Q: The target is an ABM domain-containing protein from Acetobacter, and the binder is an antibody Fv.

Target: MSEEITVVAFLKAKPGAEEKVAQAMVACIKPSRAESTNSQYVPNRDLDDPQTFVFVERWASRKALHDHMETSHFKTLAAELNTLLDAPIQLHILQPLPGA

Starting design: VH: QVQLVQSGAEVKKPGSSVKVSCKASGYTFSSHDINWVRQAPGQGLEYLGIILLPSDPINYNEKFKGRVTITADKSTSTAYMELSSLRSEDTAVYYCARDGGDDSDDIGYMAVWGQGTMVTVSS VL: DVVMTQSPLSLPVTLGQPASISCRSSQSNPYVLRFAFVYWFQQRPGQSPRRLIYQASYRNSGVPDRFSGSGSGTDFTLKISRVEAEDVGVYYCMQLLFVQATFGQGTKLEIK

Structure prediction before any mutation:
Amino acid sequence: MSEEITVVAFLKAKPGAEEKVAQAMVACIKPSRAESTNSQYVPNRDLDDPQTFVFVERWASRKALHDHMETSHFKTLAAELNTLLDAPIQLHILQPLPGA
Amino acid sequence: QVQLVQSGAEVKKPGSSVKVSCKASGYTFSSHDINWVRQAPGQGLEYLGIILLPSDPINYNEKFKGRVTITADKSTSTAYMELSSLRSEDTAVYYCARDGGDDSDDIGYMAVWGQGTMVTVSS
Amino acid sequence: DVVMTQSPLSLPVTLGQPASISCRSSQSNPYVLRFAFVYWFQQRPGQSPRRLIYQASYRNSGVPDRFSGSGSGTDFTLKISRVEAEDVGVYYCMQLLFVQATFGQGTKLEIK
């Protein structure tokens, strides 16, 4: 079996930068979903903490994720976020448990 | 076939500025990012920043924040790096480097390099 | 704030023998490191740097298969299975963490 993965990325916006972070994340949706190895790409806002945003993603493999992070649309997202975040992005690369 | 040709060597006085050009050919200029890296004589490589094309977001190494300006002129397929308030420790060879992806599966940073531009800062 | 530490800094090697260069990242947070990519560059005397390896282990087009990269997390290695005269030069690792690139100090490979 290919090792399809789930990815969760946690972003912490600086106070006052929340809408700019949201806009940057949304702009990355279409080009990311157009990658043939992507089957899910969803930016989310935390309902309780306005500074917290989360990507929930699904990729065909770890290689696919690494290739995604070297695309021009990812680099654009990264450049826009570089001055907007209060902490480094944390990335969880996950395999669904059996039955999930 | 892909080429990055940089401007010629420069000798500058402390306190002045320098603008190095990097003319691209053999590909669609606006489809690839351009990085800038320098190397002081006898020293290692040091990252300066990147311009992301075609939308032109720029990311700089924080060490050089406020002194480095990276730009591009799409009509001439030329990227530029300007370093202001020059000091003697800015004496270095300055390189431009294009990201990969256009002509193969070679993706990622700094796949194609220019020939380098020597900038000497002396009084 | 990331530092990439290469070892050794000077590497004299007999022609035809293997060579190994290591590179270690000072970034220790494993969840942040998952954004990290490691590259290897070769700079022959008097030349511009040339990319050899991207994403830790993938060779650039035209790079001989005697070059290989490996590693993950904080520790990475470039190996040359049989050193040739044309391999003389300085080798740099570079970590790309998000959009910030940091080079190691360089390893000078010489034929003894």

How does this design sit on the target?

A: The structures and the effect of each mutation are inferred from computed predictions, not measured. HC and LC mark the binder's heavy and light chains, numbered sequentially rather than by an antibody scheme.

The HC meets a helical stretch, where HC Asp33 and Asp99 form salt bridges with target Lys75. The LC covers a hydrophobic patch of target Met69, Phe74, Ile89 and Leu91, and LC Tyr31 makes a backbone hydrogen bond with the strand at target Leu91.

Q: What does LC Phe37→Asn do?

A: This CDR-L1 ring rests on target His66 and Met69. With asparagine, the modelled interface deteriorates, and no reliable pose emerges. A small polar amide probably cannot replace the ring's nonpolar packing.

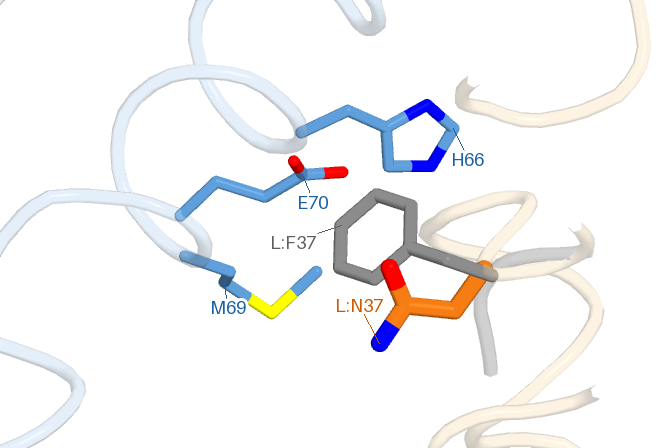
LC Phe37→Asn is overlaid on the earlier pose, with the old side chain gray, the new one orange, and target His66, Met69 and Glu70 blue. These views use one predicted model apiece and draw its polar contacts as dashes; the text goes by what most predictions agree on, which may be fewer bonds.

Q: And HC Leu52→Glu?

A: The leucine, in CDR-H2, lies against target Lys75. The mutation is predicted to diminish binding, and the pose becomes uncertain. That lysine already has two acidic partners, so a third may add repulsion while sacrificing hydrophobic contact.

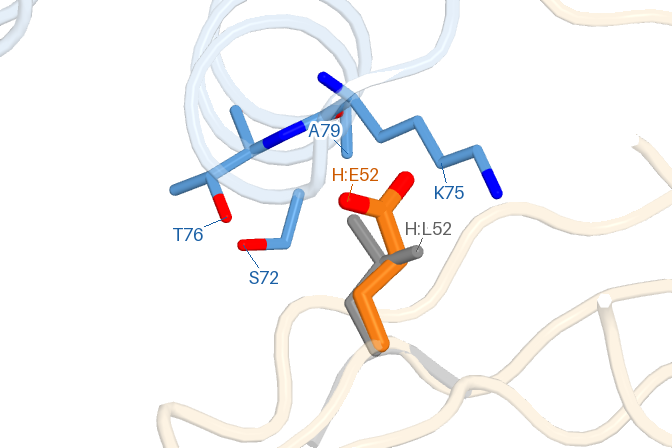
HC Leu52→Glu is overlaid on the earlier pose beside target Ser72, Lys75, Thr76 and Ala79.

Q: What about HC Leu52→Gln?

A: It replaces the same contact with target Lys75. Again the modelled interface deteriorates, without a dependable pose. Glutamine is neutral, so lost nonpolar packing is a likelier shared explanation than charge alone.

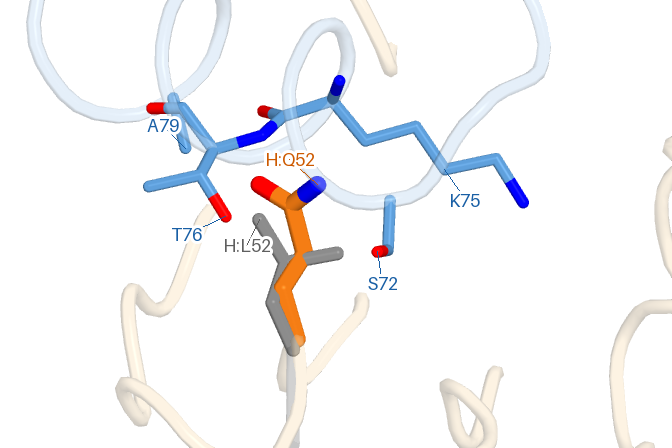
HC Leu52→Gln is overlaid on the earlier pose near target Ser72, Lys75, Thr76 and Ala79.

Q: How does LC Phe98→Ile fare?

A: This CDR-L3 phenylalanine touches target Phe74, Ala78 and Ile89. The modelled interface improves, making this variant the baseline. Isoleucine keeps only the Ala78 contact, but HC Asp33 and the HC Leu53 backbone gain hydrogen bonds to target Ser72, while those to target Asn82 and from LC Tyr31 to target Leu91 disappear. A smaller side chain may let the antibody settle differently.

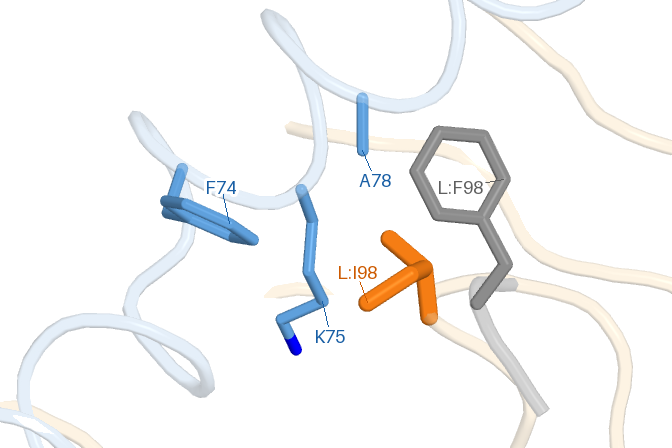
LC Phe98→Ile is shown by target Phe74, Lys75 and Ala78, with the old binder overlaid on the new pose.

Q: What happens with HC Leu52→Ile?

A: The leucine still leans on target Lys75, and its isomer is predicted to diminish binding. Isoleucine also reaches target Thr76, as does HC Ser55, but hydrogen bonds to target Ser72 and Lys63 are lost. Branching nearer the backbone may disturb the fit in this setting.

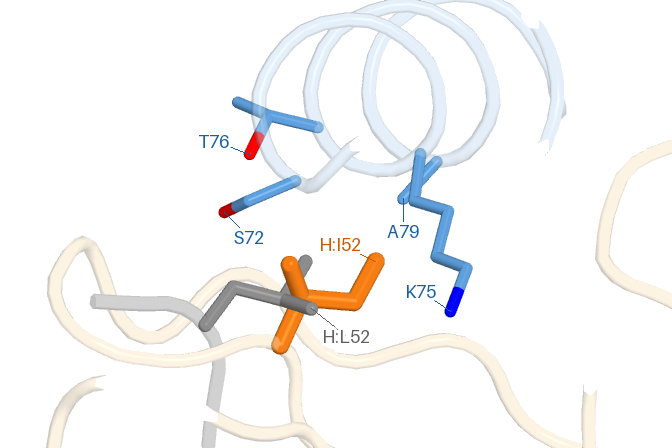
HC Leu52→Ile appears with target Ser72, Lys75, Thr76 and Ala79.

Q: Suppose HC Tyr109→Gln, LC Tyr31→Thr and LC Arg34→Phe come together?

A: HC Tyr109 contacts target Glu70 and Lys75, and LC Tyr31 lies along target Gln90 and Leu91. LC Arg34 hydrogen-bonds to that leucine's backbone, close to the like charge of target Arg62. The modelled interface deteriorates sharply, leaving no trustworthy pose. Disrupted strand contacts could be responsible, but no mutation can be singled out.

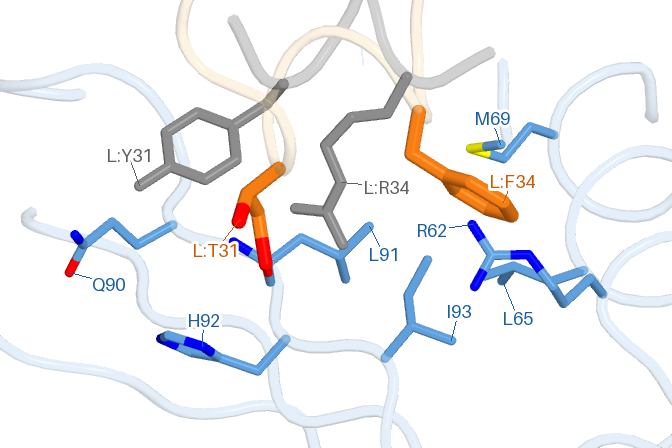
LC Arg34→Phe and Tyr31→Thr are shown with target Arg62, Leu65, Met69 and Gln90 through Ile93.

Q: What about LC Gln55→Lys?

A: This CDR-L2 glutamine hydrogen-bonds to target Lys63, Asp67 and Glu70. Lysine is predicted to diminish binding greatly, and the binder cannot be placed with confidence. An amide both donates and accepts hydrogen bonds, which probably suits these mixed charges, whereas lysine only donates and may repel target Lys63.

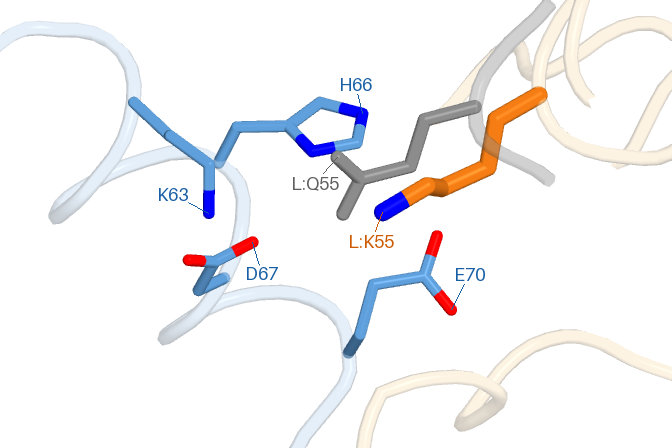
LC Gln55→Lys appears among target Lys63, His66, Asp67 and Glu70.

Q: And HC Pro57→Val with LC Phe37→Leu?

A: The proline grazes target Thr76, while the phenylalanine meets target His66, Met69 and Glu70. The modelled interface improves greatly, and both mutations enter the baseline. Valine only brushes target Thr76 and Ala79, and leucine retains His66 and Glu70. HC Ser55 gains a hydrogen bond to target Thr76, and HC Pro54 reaches target Ser72. Removing proline may relax CDR-H2, and leucine stays hydrophobic where asparagine does not, but their contributions cannot be separated.

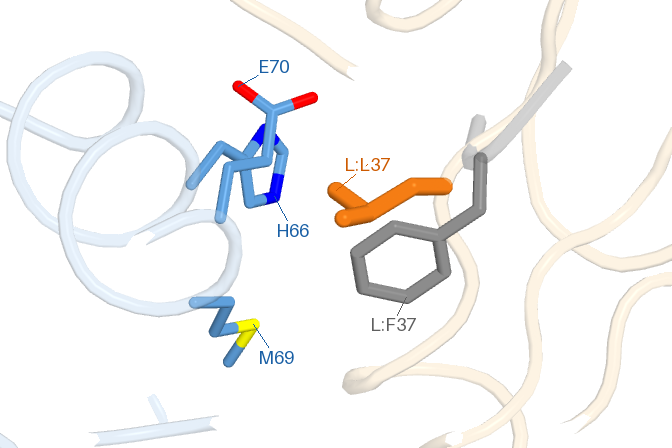
LC Phe37→Leu is shown beside target His66, Met69 and Glu70.

Q: What comes of HC Ser55→Asp, LC Arg34→Tyr and LC Val99→Gln?

A: The serine hydrogen-bonds to target Thr76, the arginine to the target Leu91 backbone, and the valine touches target Lys75. Together the mutations are predicted to diminish binding steeply. Yet each new residue keeps its predecessor's partner, and the tyrosine adds target His92 and Ile93. The HC loses contacts at target Ser72 and Thr76, but hydrogen bonds form elsewhere, so the contacts do not readily explain so large a decline.

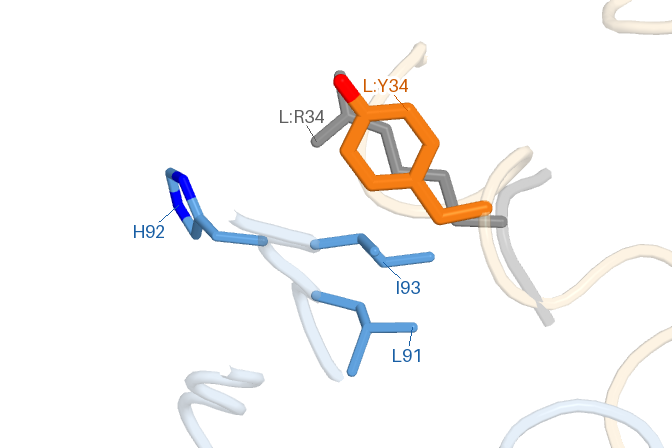
LC Arg34→Tyr appears alongside target Leu91, His92 and Ile93.

Q: How about HC Leu52→Gly, LC Phe35→Trp and LC Val99→Ile?

A: The leucine covers target Lys75 and Thr76, the valine also meets Lys75, and the phenylalanine sits on the hydrophobic patch. Here the modelled interface deteriorates severely, with no credible pose. Glycine may leave a gap and tryptophan may crowd the patch, though neither is tested alone.

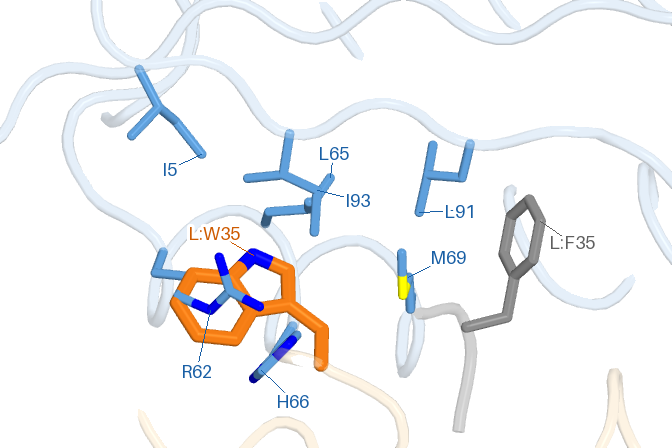
LC Phe35→Trp is overlaid on the earlier pose amid target residues including Leu65, His66, Met69 and Leu91.

Q: What does LC Ile98→Leu do?

A: The isoleucine contacts only target Ala78. Leucine is predicted to boost binding and joins the baseline. It reaches target Phe74 as well, although HC Asp33 loses its bond to target Ser72. Leucine plausibly offers reach without the original ring's bulk.

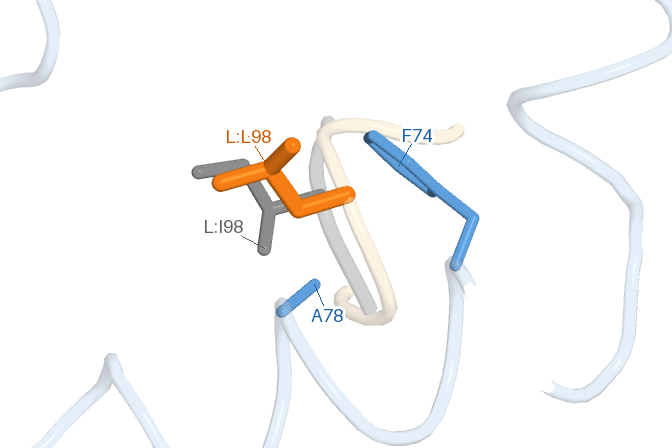
LC Ile98→Leu is shown with target Phe74 and Ala78.

Q: And HC Leu52→Ile paired with LC Phe35→Leu?

A: The old residues touch target Lys75 and the hydrophobic patch, respectively. The modelled interface improves, so both mutations are kept. HC Ile52 spans target Ser72 and Lys75, LC Leu35 holds just target Ile89 and Leu91, and LC Tyr31 regains its backbone bond to the strand. Since the HC mutation alone is unfavorable on an earlier baseline, the gain may come from LC Leu35 or the altered surroundings.

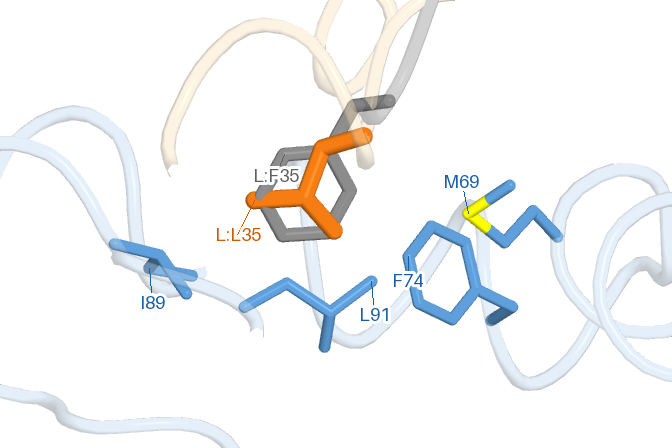
LC Phe35→Leu appears with target Met69, Phe74, Ile89 and Leu91.

Q: What follows from HC Asp102→Leu, HC Tyr109→Ala and LC Arg34→Ala?

A: In CDR-H3, the aspartate has no steady partner and the tyrosine lies against target Glu70 and Lys75. The arginine touches target Leu91 and Ile93. This trio is predicted to boost binding and becomes the baseline. HC Leu102 nestles against target Glu35, Asp67 and Thr71, HC Ala109 skims Glu70, and LC Ala34 keeps both strand contacts. Hydrogen bonds to target Ser72 and Asn82 return. Removing a negative charge near acidic target residues may help, though that effect is not isolated.

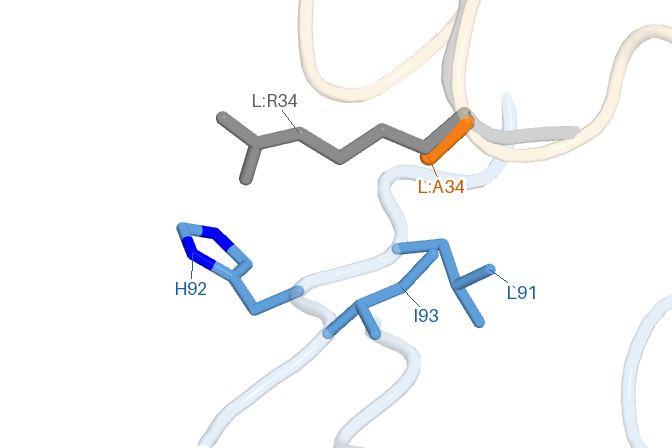
LC Arg34→Ala is shown next to target Leu91, His92 and Ile93.

Q: What about HC Ile52→Ser?

A: The isoleucine rests on target Ser72 and Lys75. With serine, the modelled interface deteriorates drastically. The pose shifts, serine only grazes target Lys14 and Asp86, and HC Asp33 loses its salt bridge and hydrogen bond. Nonpolar bulk here seems to hold the HC in place.

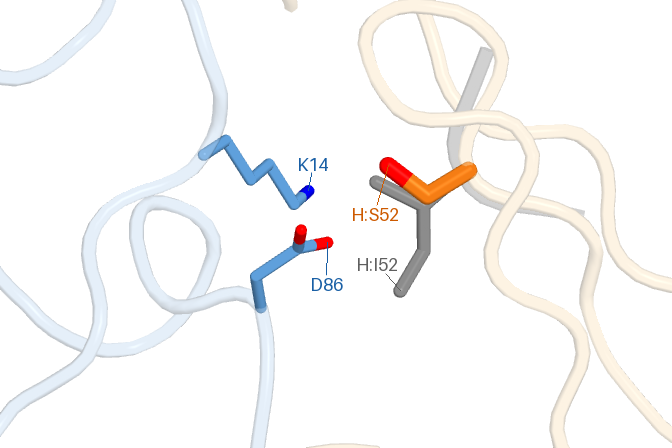
HC Ile52→Ser appears near target Lys14 and Asp86, with the old binder overlaid on the new pose.

Q: And HC Asp33→Ala with HC Pro54→Ile?

A: Both old residues contact target Ser72, and the aspartate also pairs with target Lys75. Predicted binding is essentially unchanged, and the baseline stays. The replacements scarcely reach Ser72, while LC Gln55 gains contact with target Lys63. The salt bridge may be dispensable because HC Asp99 also engages that Lys75.

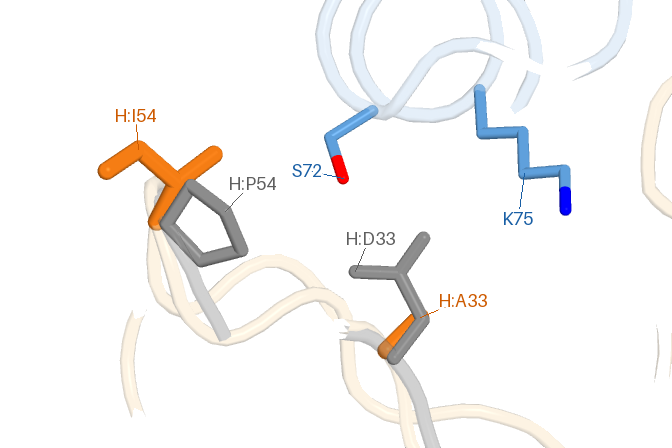
HC Asp33→Ala and Pro54→Ile are shown with target Ser72 and Lys75.

Q: Which variant ranks highest overall?

A: It carries HC Leu52→Ile, Pro57→Val, Asp102→Leu and Tyr109→Ala, plus LC Arg34→Ala, Phe35→Leu, Phe37→Leu and Phe98→Leu. Its modelled interface is confidently placed and improves greatly on the start.

Sequence: VH: QVQLVQSGAEVKKPGSSVKVSCKASGYTFSSHDINWVRQAPGQGLEYLGIIILPSDVINYNEKFKGRVTITADKSTSTAYMELSSLRSEDTAVYYCARDGGLDSDDIGAMAVWGQGTMVTVSS VL: DVVMTQSPLSLPVTLGQPASISCRSSQSNPYVLALALVYWFQQRPGQSPRRLIYQASYRNSGVPDRFSGSGSGTDFTLKISRVEAEDVGVYYCMQLLLVQATFGQGTKLEIK

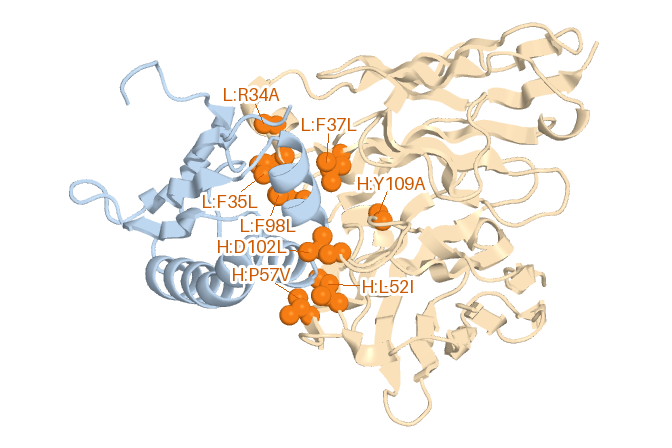
The final complex has the target in pale blue, the binder in pale orange, and side chains that differ from the start as orange spheres.

Q: What does this target want from a binder?

A: The predictions favor medium-sized aliphatic side chains: leucines at LC 35, 37 and 98 across the target's hydrophobic patch, and at HC 102 beside target Thr71, though only LC 98 is tested with leucine alone. HC 52 favors leucine or isoleucine against target Lys75, depending on context.

Around this packing, the favored design keeps LC Gln55 bonded to target Asp67 and Glu70, HC Ser55 to target Thr76, HC Asp99 paired with target Lys75, and LC Tyr31 along the target strand. The predictions argue against small or polar residues at HC 52, asparagine at LC 37 and lysine at LC 55. They reward fit over bulk, since a side chain that touches more of the target does not always rank higher.